# Fitting a nanobody to the hydrophobic face of an ArsR-type domain

This site poses a problem of shape: a binder has to cover a cluster of aromatic and aliphatic side chains while accommodating the charged groups around them. The target is an HTH arsR-type domain-containing protein from Methanomicrobia, and the binder is a nanobody. All structures and effects on binding described here are computed, not measured.

Target sequence: MPDAEKRTNAILRILEDQHPHSVSEIASRVNISEEKVELFLRFLAKYGFVTYDEDKKTATIRADSFSLKETSL

Starting nanobody: QVQLQESGGGLVQAGGSLRLSCAASGRTISTYNMGWFRQAPGKEREFVAAINASGSRTYDADSVKGRFAISRDNAKNTVYLQMNSLKPEDTAVYYCAASSNIILLILPLRADYWGQGTQVTVSS

In silico complex, binder last:
């Protein structure tokens, strides 16, 4: 698996519990810069996969985003 | 195995319309997220539009929003891209793709299957 795909899947695995997760927490757990995490979370928010809280810098994945991914095999 | 075949490309004048089709064979695409991508000469392949497996959500790149519309007909095992108000900068080879992961598709990082491509040329 390419490194970018592995990092993406790791972030998505963190978000799967549908609780808010901060940019700093995700960056630490995946070992990438907070800047790259924030860009990725904003991309997900732009396309409606997460709700991003600008004040708290947290993201929460929407429940229907994962059911579509997990049922496609 | 899924095989994807695009059709409907061609030469069109700016302001015109085209509808691309992506016919799938081998297995049904009803459980796949589907997308359209394009690649102009000397550029990287870029995301154009995607639709989730159920068809309940569509996604559009900013450059085509309001002009292009993706749709699917699972009974015909086919995905469409309606392209309106075409501009010369839309000139590219257009590819259809299928993926089990909508997020990896849109980034894009990975699709499970790719089509062969169809040329769209928009003249001014």

Numbering is sequential along each chain and follows no antibody scheme. Initially, the binder's CDR3 lays I102, I103, I106 and L107 across a patch formed by target L12, F40, F43, L44, Y47 and F49. Each mutant is built on the best design so far and compared with it.

## CDR3 against the target helices

R110I, in CDR3, is predicted to be strongly deleterious. Arginine packs against target E5 and forms a salt bridge with it. Isoleucine keeps only the packing, and binder L109 also loses target A4. A branched hydrocarbon probably suits this acidic spot poorly and may unsettle its neighbor.

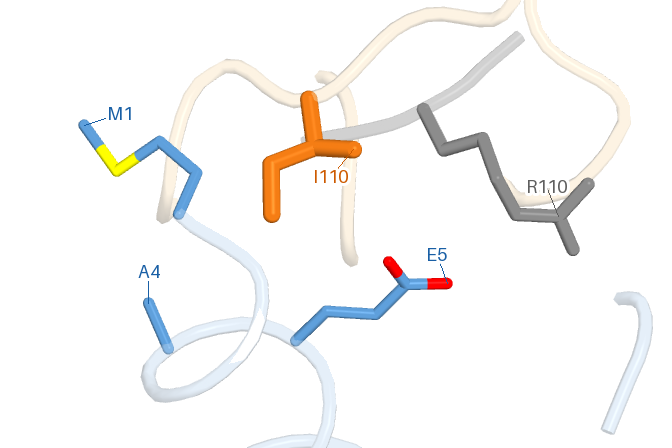
R110I beside target M1, A4 and E5, with the old side chain gray, the new one orange and the target blue. Each close-up shows one of several predicted models, with close polar atoms joined by dashes; some don't hold up in repeat predictions, and the text doesn't count them.

I102L, also in CDR3, is predicted to be deleterious. Both isomers rest on target F49, so the contacts do not explain the difference.

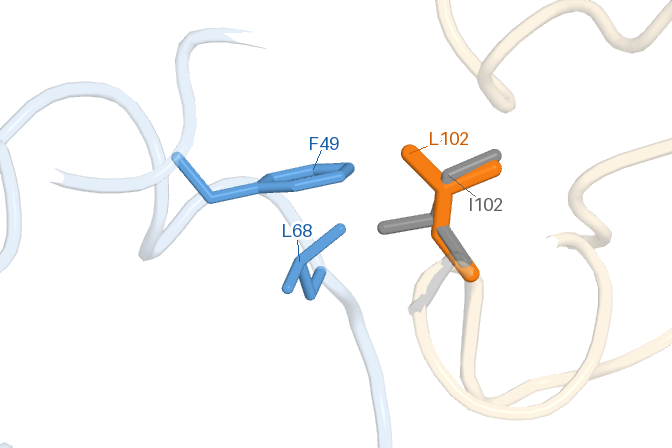
I102L with target F49 and L68.

For N33H/I106Y, the prediction is strongly deleterious. N33 in CDR1 has no steady target contact, whereas I106 lies against target F43, Y47 and F49. The mutant cannot be placed reliably on the target. Tyrosine may crowd those rings, but this pair alone cannot assign the blame.

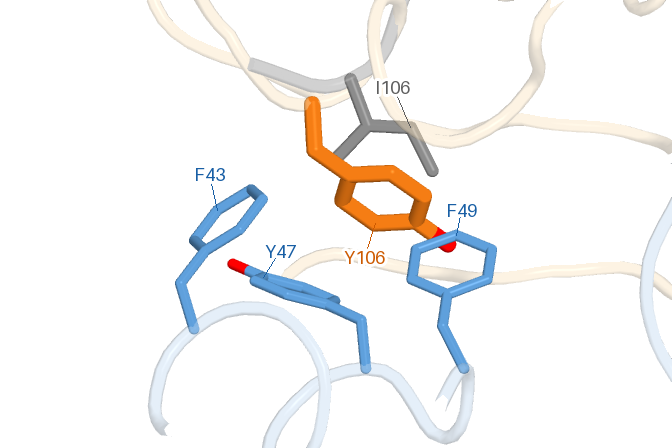
I106Y with target F43, Y47 and F49.

## CDR2 and the rim of the site

R27K/R57Y is predicted to be deleterious. In CDR1, lysine gives up arginine's faint contact with target L73. In CDR2, Y57 removes a positive charge near target R62, and both packs on and hydrogen bonds to target D64. That looks attractive, so the contacts offer no clear cause, and either substitution could be responsible.

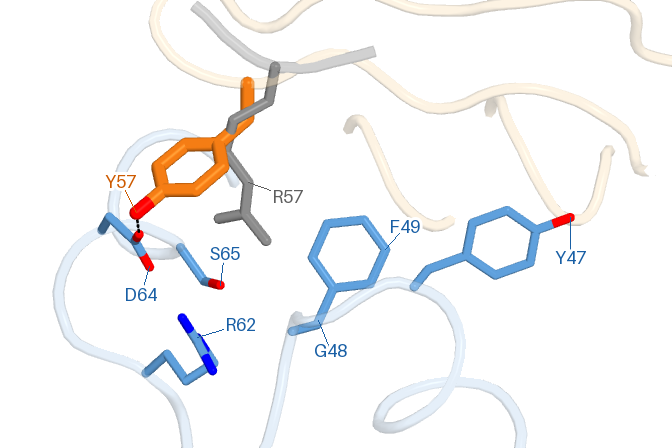
R57Y near target R62, D64 and S65.

S100P, in CDR3, is predicted to be neutral. Serine grazes target K69 and S72, while proline grazes T71 and S72. This loosely engaged position apparently tolerates a constrained backbone.

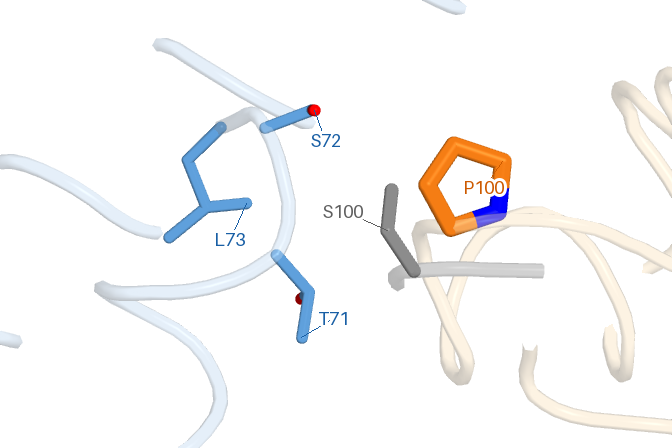
S100P beside target T71, S72 and L73.

The prediction for Y59W/R110H is neutral. In CDR2, tryptophan keeps tyrosine's packing on target Y47 and F49, and its indole NH allows a new hydrogen bond to the Y47 backbone. H110 stays against target E5 without the salt bridge. A gain may offset a loss, or both changes may matter little. The starting design remains the best so far.

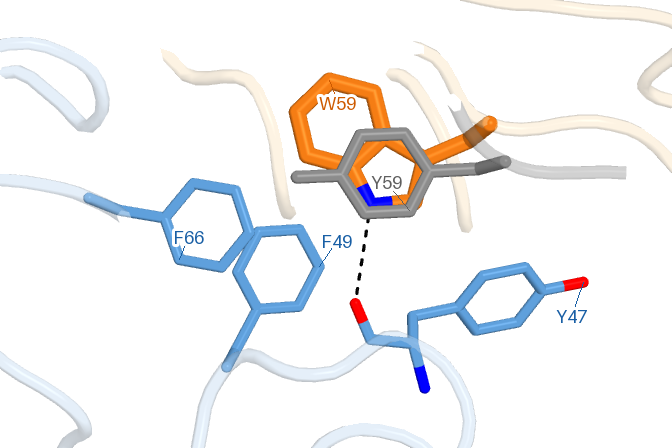
Y59W with target Y47, F49 and F66.

## The aromatic patch

I106Y on its own is predicted to be strongly deleterious. Isoleucine's fit against target F43, Y47 and F49 gives way to an uncertain binding position. This substitution is therefore enough to account for the earlier N33H/I106Y result.

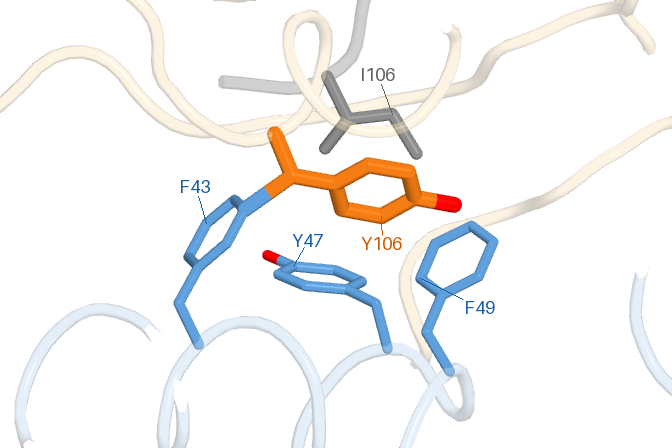
The single substitution I106Y among target F43, Y47 and F49.

I106F is predicted to be strongly deleterious as well, again with no dependable placement against those target rings. Since phenylalanine lacks tyrosine's hydroxyl, the likely trouble is the broad, rigid ring itself. An aromatic surface does not necessarily have room for an aromatic partner.

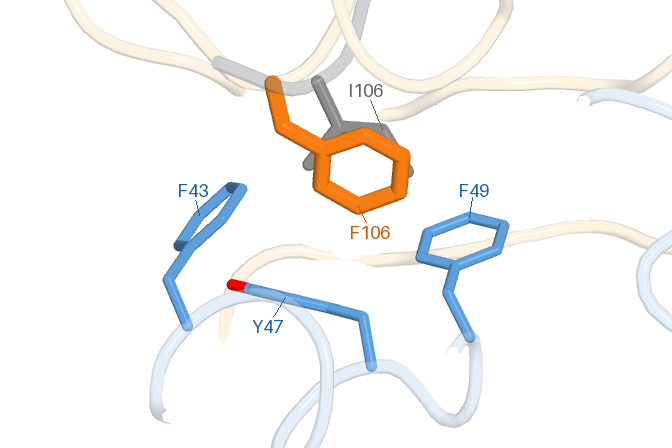
I106F with target F43, Y47 and F49.

I102W/I103M is predicted to have a strongly deleterious effect. Binder I102 covers target F49, and I103 nestles among L12, F40, L44 and F49. With both replaced, no reliable complex emerges. Tryptophan's bulk or methionine's longer reach could spoil the fit, but their effects cannot be separated.

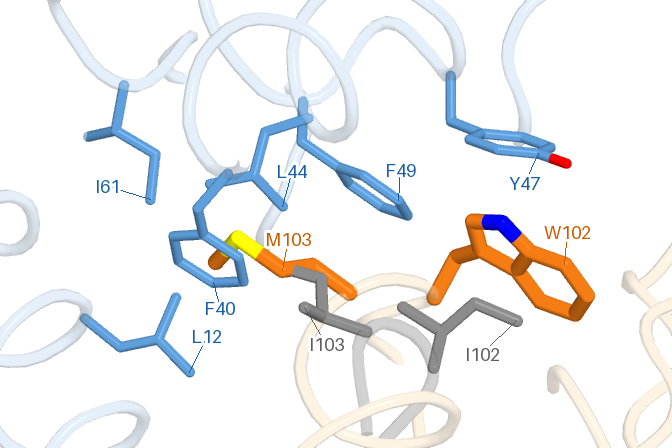
I102W/I103M with target residues including L12, F40, L44 and F49.

## The flanks of CDR3, and CDR1

S100T/P108Q, both in CDR3, is predicted to be beneficial. T100 brushes target E70, T71 and S72, where serine brushed K69 and S72. Q108 lightly touches target M1, where proline had no steady partner. Such faint contacts explain little, and a change in loop conformation from either substitution may matter more. Both are carried forward.

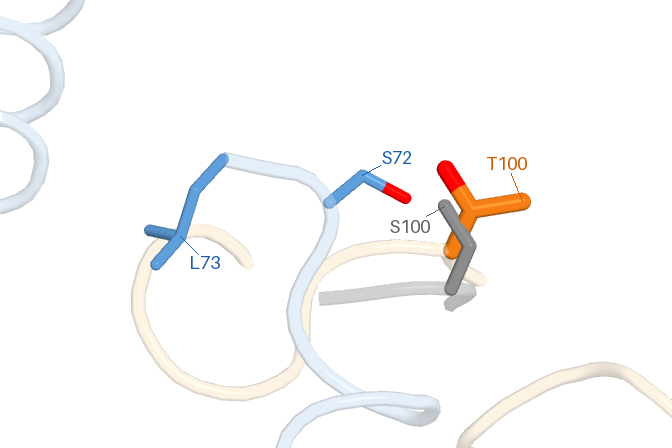
S100T beside target S72 and L73.

On this new background, R110K is predicted to be neutral and is not kept. Lysine retains the positive charge and the packing on target E5, although the modelled salt bridge disappears. That bridge seems dispensable when a long, cationic side chain remains beside the glutamate.

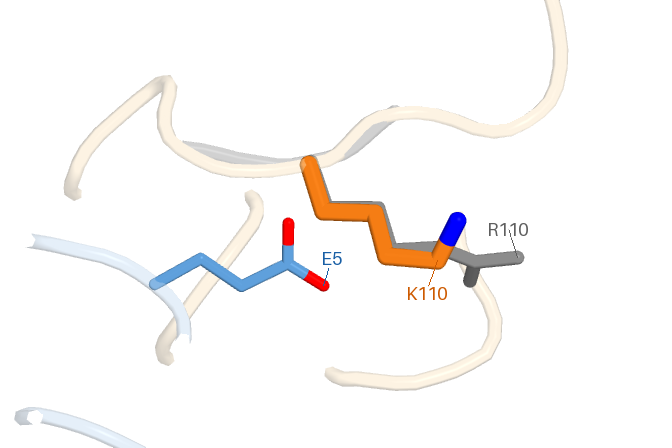
R110K beside target E5.

T28S in CDR1 is also predicted to be neutral and is left behind. Neither residue touches the target steadily, so removing a methyl group changes little.

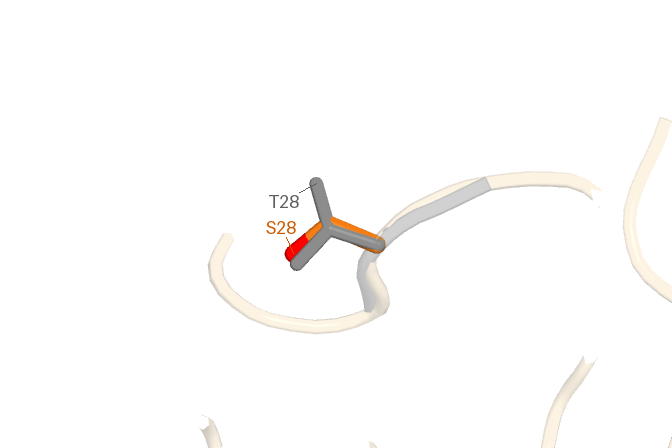
T28S, with the old binder overlaid on the new pose and no target residue close enough to draw.

The prediction for S99G/R110K is beneficial. CDR3 position 99 has no steady target contact before or after, and K110 again packs on target E5 without the salt bridge. Elsewhere, binder I103 regains a contact with target F40 that had lapsed. Because R110K alone is neutral, the gain points to glycine, alone or together with lysine. Its backbone freedom may help the loop settle. This becomes the best design so far.

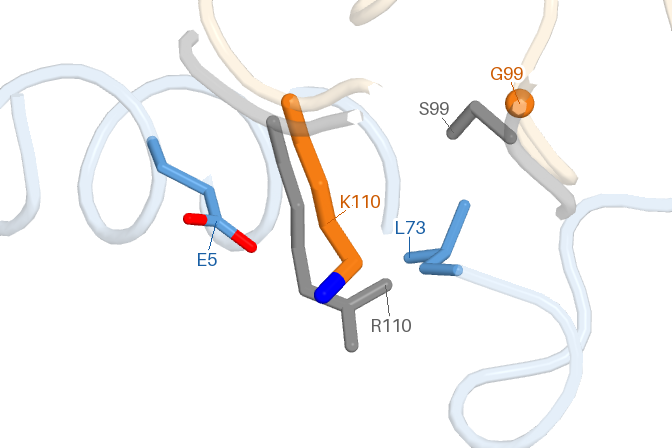
S99G/R110K with target E5 and L73.

## The hydrophobic core and its borders

I103Y is predicted to be strongly deleterious. Isoleucine at this stage is surrounded by target L12, F40, L44, F49 and F66, while the tyrosine mutant finds no trustworthy pose. The pocket probably fits a compact branched side chain too closely to admit a phenol ring.

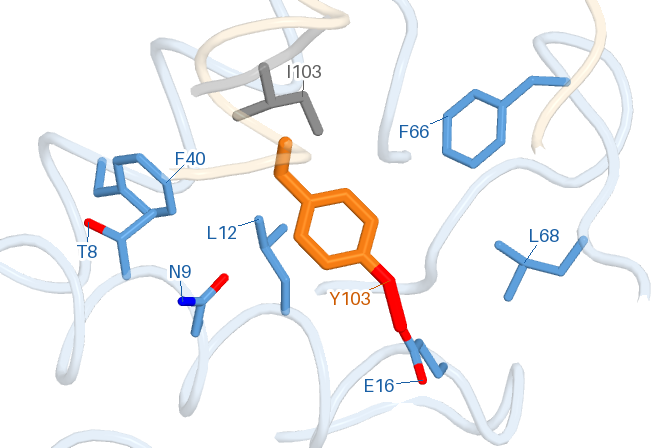
I103Y with target residues including L12, F40 and F66.

I106M is predicted to be beneficial. In the best design so far, I106 touches target F43 and F49 but no longer Y47, and methionine restores that contact. Binder R57 and N101 also gain hydrogen bonds to the backbone of target D64 and S72, respectively. A slender, flexible thioether can plausibly thread between rings where phenylalanine and tyrosine cannot. M106 is carried forward.

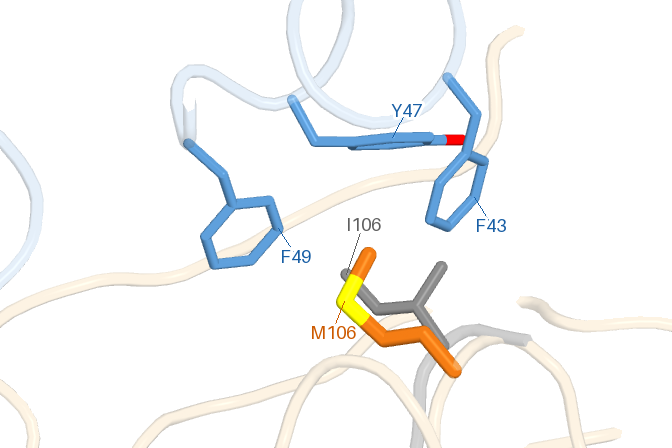
I106M with target F43, Y47 and F49.

For R57I/L109M, the predicted effect is deleterious. In CDR2, isoleucine trades arginine's hydrogen bond to the target D64 backbone and its packing on S65 for contact with F66. In CDR3, M109 keeps target A4 and T8 but loses leucine's contact with E5. Either loss could explain the result.

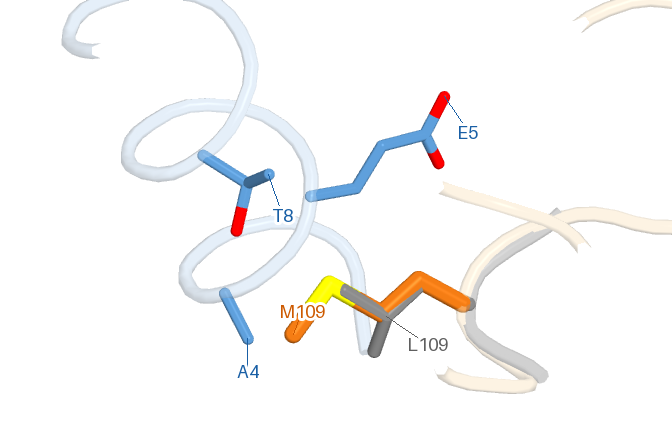
L109M with target A4, E5 and T8.

I103T/L107S is predicted to be strongly deleterious. T103 keeps target L44 and F49 but no longer reaches L12 or F40. S107 keeps F43 but also loses F40, and binder L109 slips off target A4. Together, these smaller, polar side chains probably leave the patch underfilled and put hydroxyls in greasy surroundings.

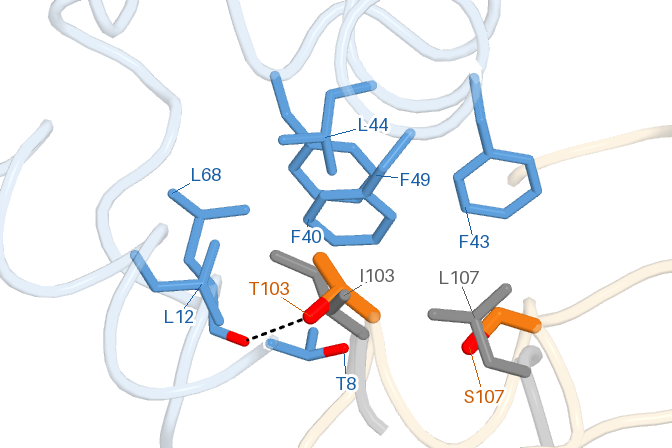
I103T/L107S with target residues including L12, F40, F43, L44 and F49.

## What this target wants

The best design overall carries S99G/S100T/I106M/P108Q/R110K. Its interface is modelled with confidence, and it is predicted to be a large improvement on the start.

Final nanobody: QVQLQESGGGLVQAGGSLRLSCAASGRTISTYNMGWFRQAPGKEREFVAAINASGSRTYDADSVKGRFAISRDNAKNTVYLQMNSLKPEDTAVYYCAAGTNIILLMLQLKADYWGQGTQVTVSS

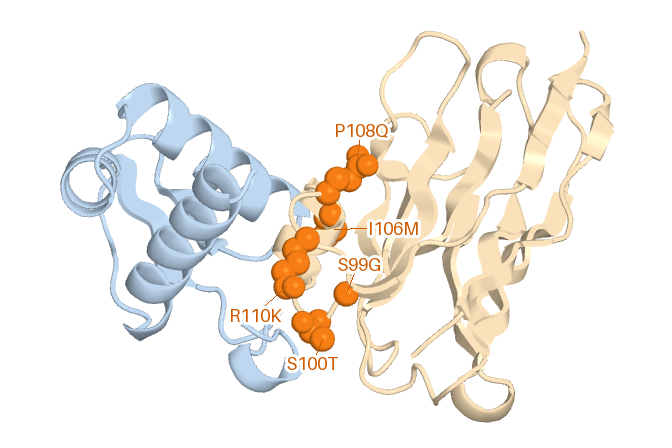
The whole final complex, with the target pale blue, the binder pale orange and side chains that differ from the start as orange spheres.

The predictions favor a non-aromatic, hydrophobic CDR3 core. They favor isoleucine at 103 for the pocket of target L12, F40, L44 and F49, isoleucine over leucine at 102, and methionine at 106 against target F43, Y47 and F49. Binder L107 covers target F40 and F43, while L104 and L109 lie along the N-terminal helix. Beside target E5, binder position 110 accepts arginine or lysine.

Around that core, binder F47 and Y59 pack on target Y47, and binder D62 pairs with target K46. Binder N52, R57, T100 and N101 supply hydrogen bonds along the target's C-terminal stretch. The predictions also favor G99 and the T100/Q108 pair, perhaps through loop shape.

They argue against tyrosine at 103, phenylalanine or tyrosine at 106, isoleucine at 110, and making 103 and 107 small and polar together. Both mutants that replace R57 also fare worse, although each carries a second substitution.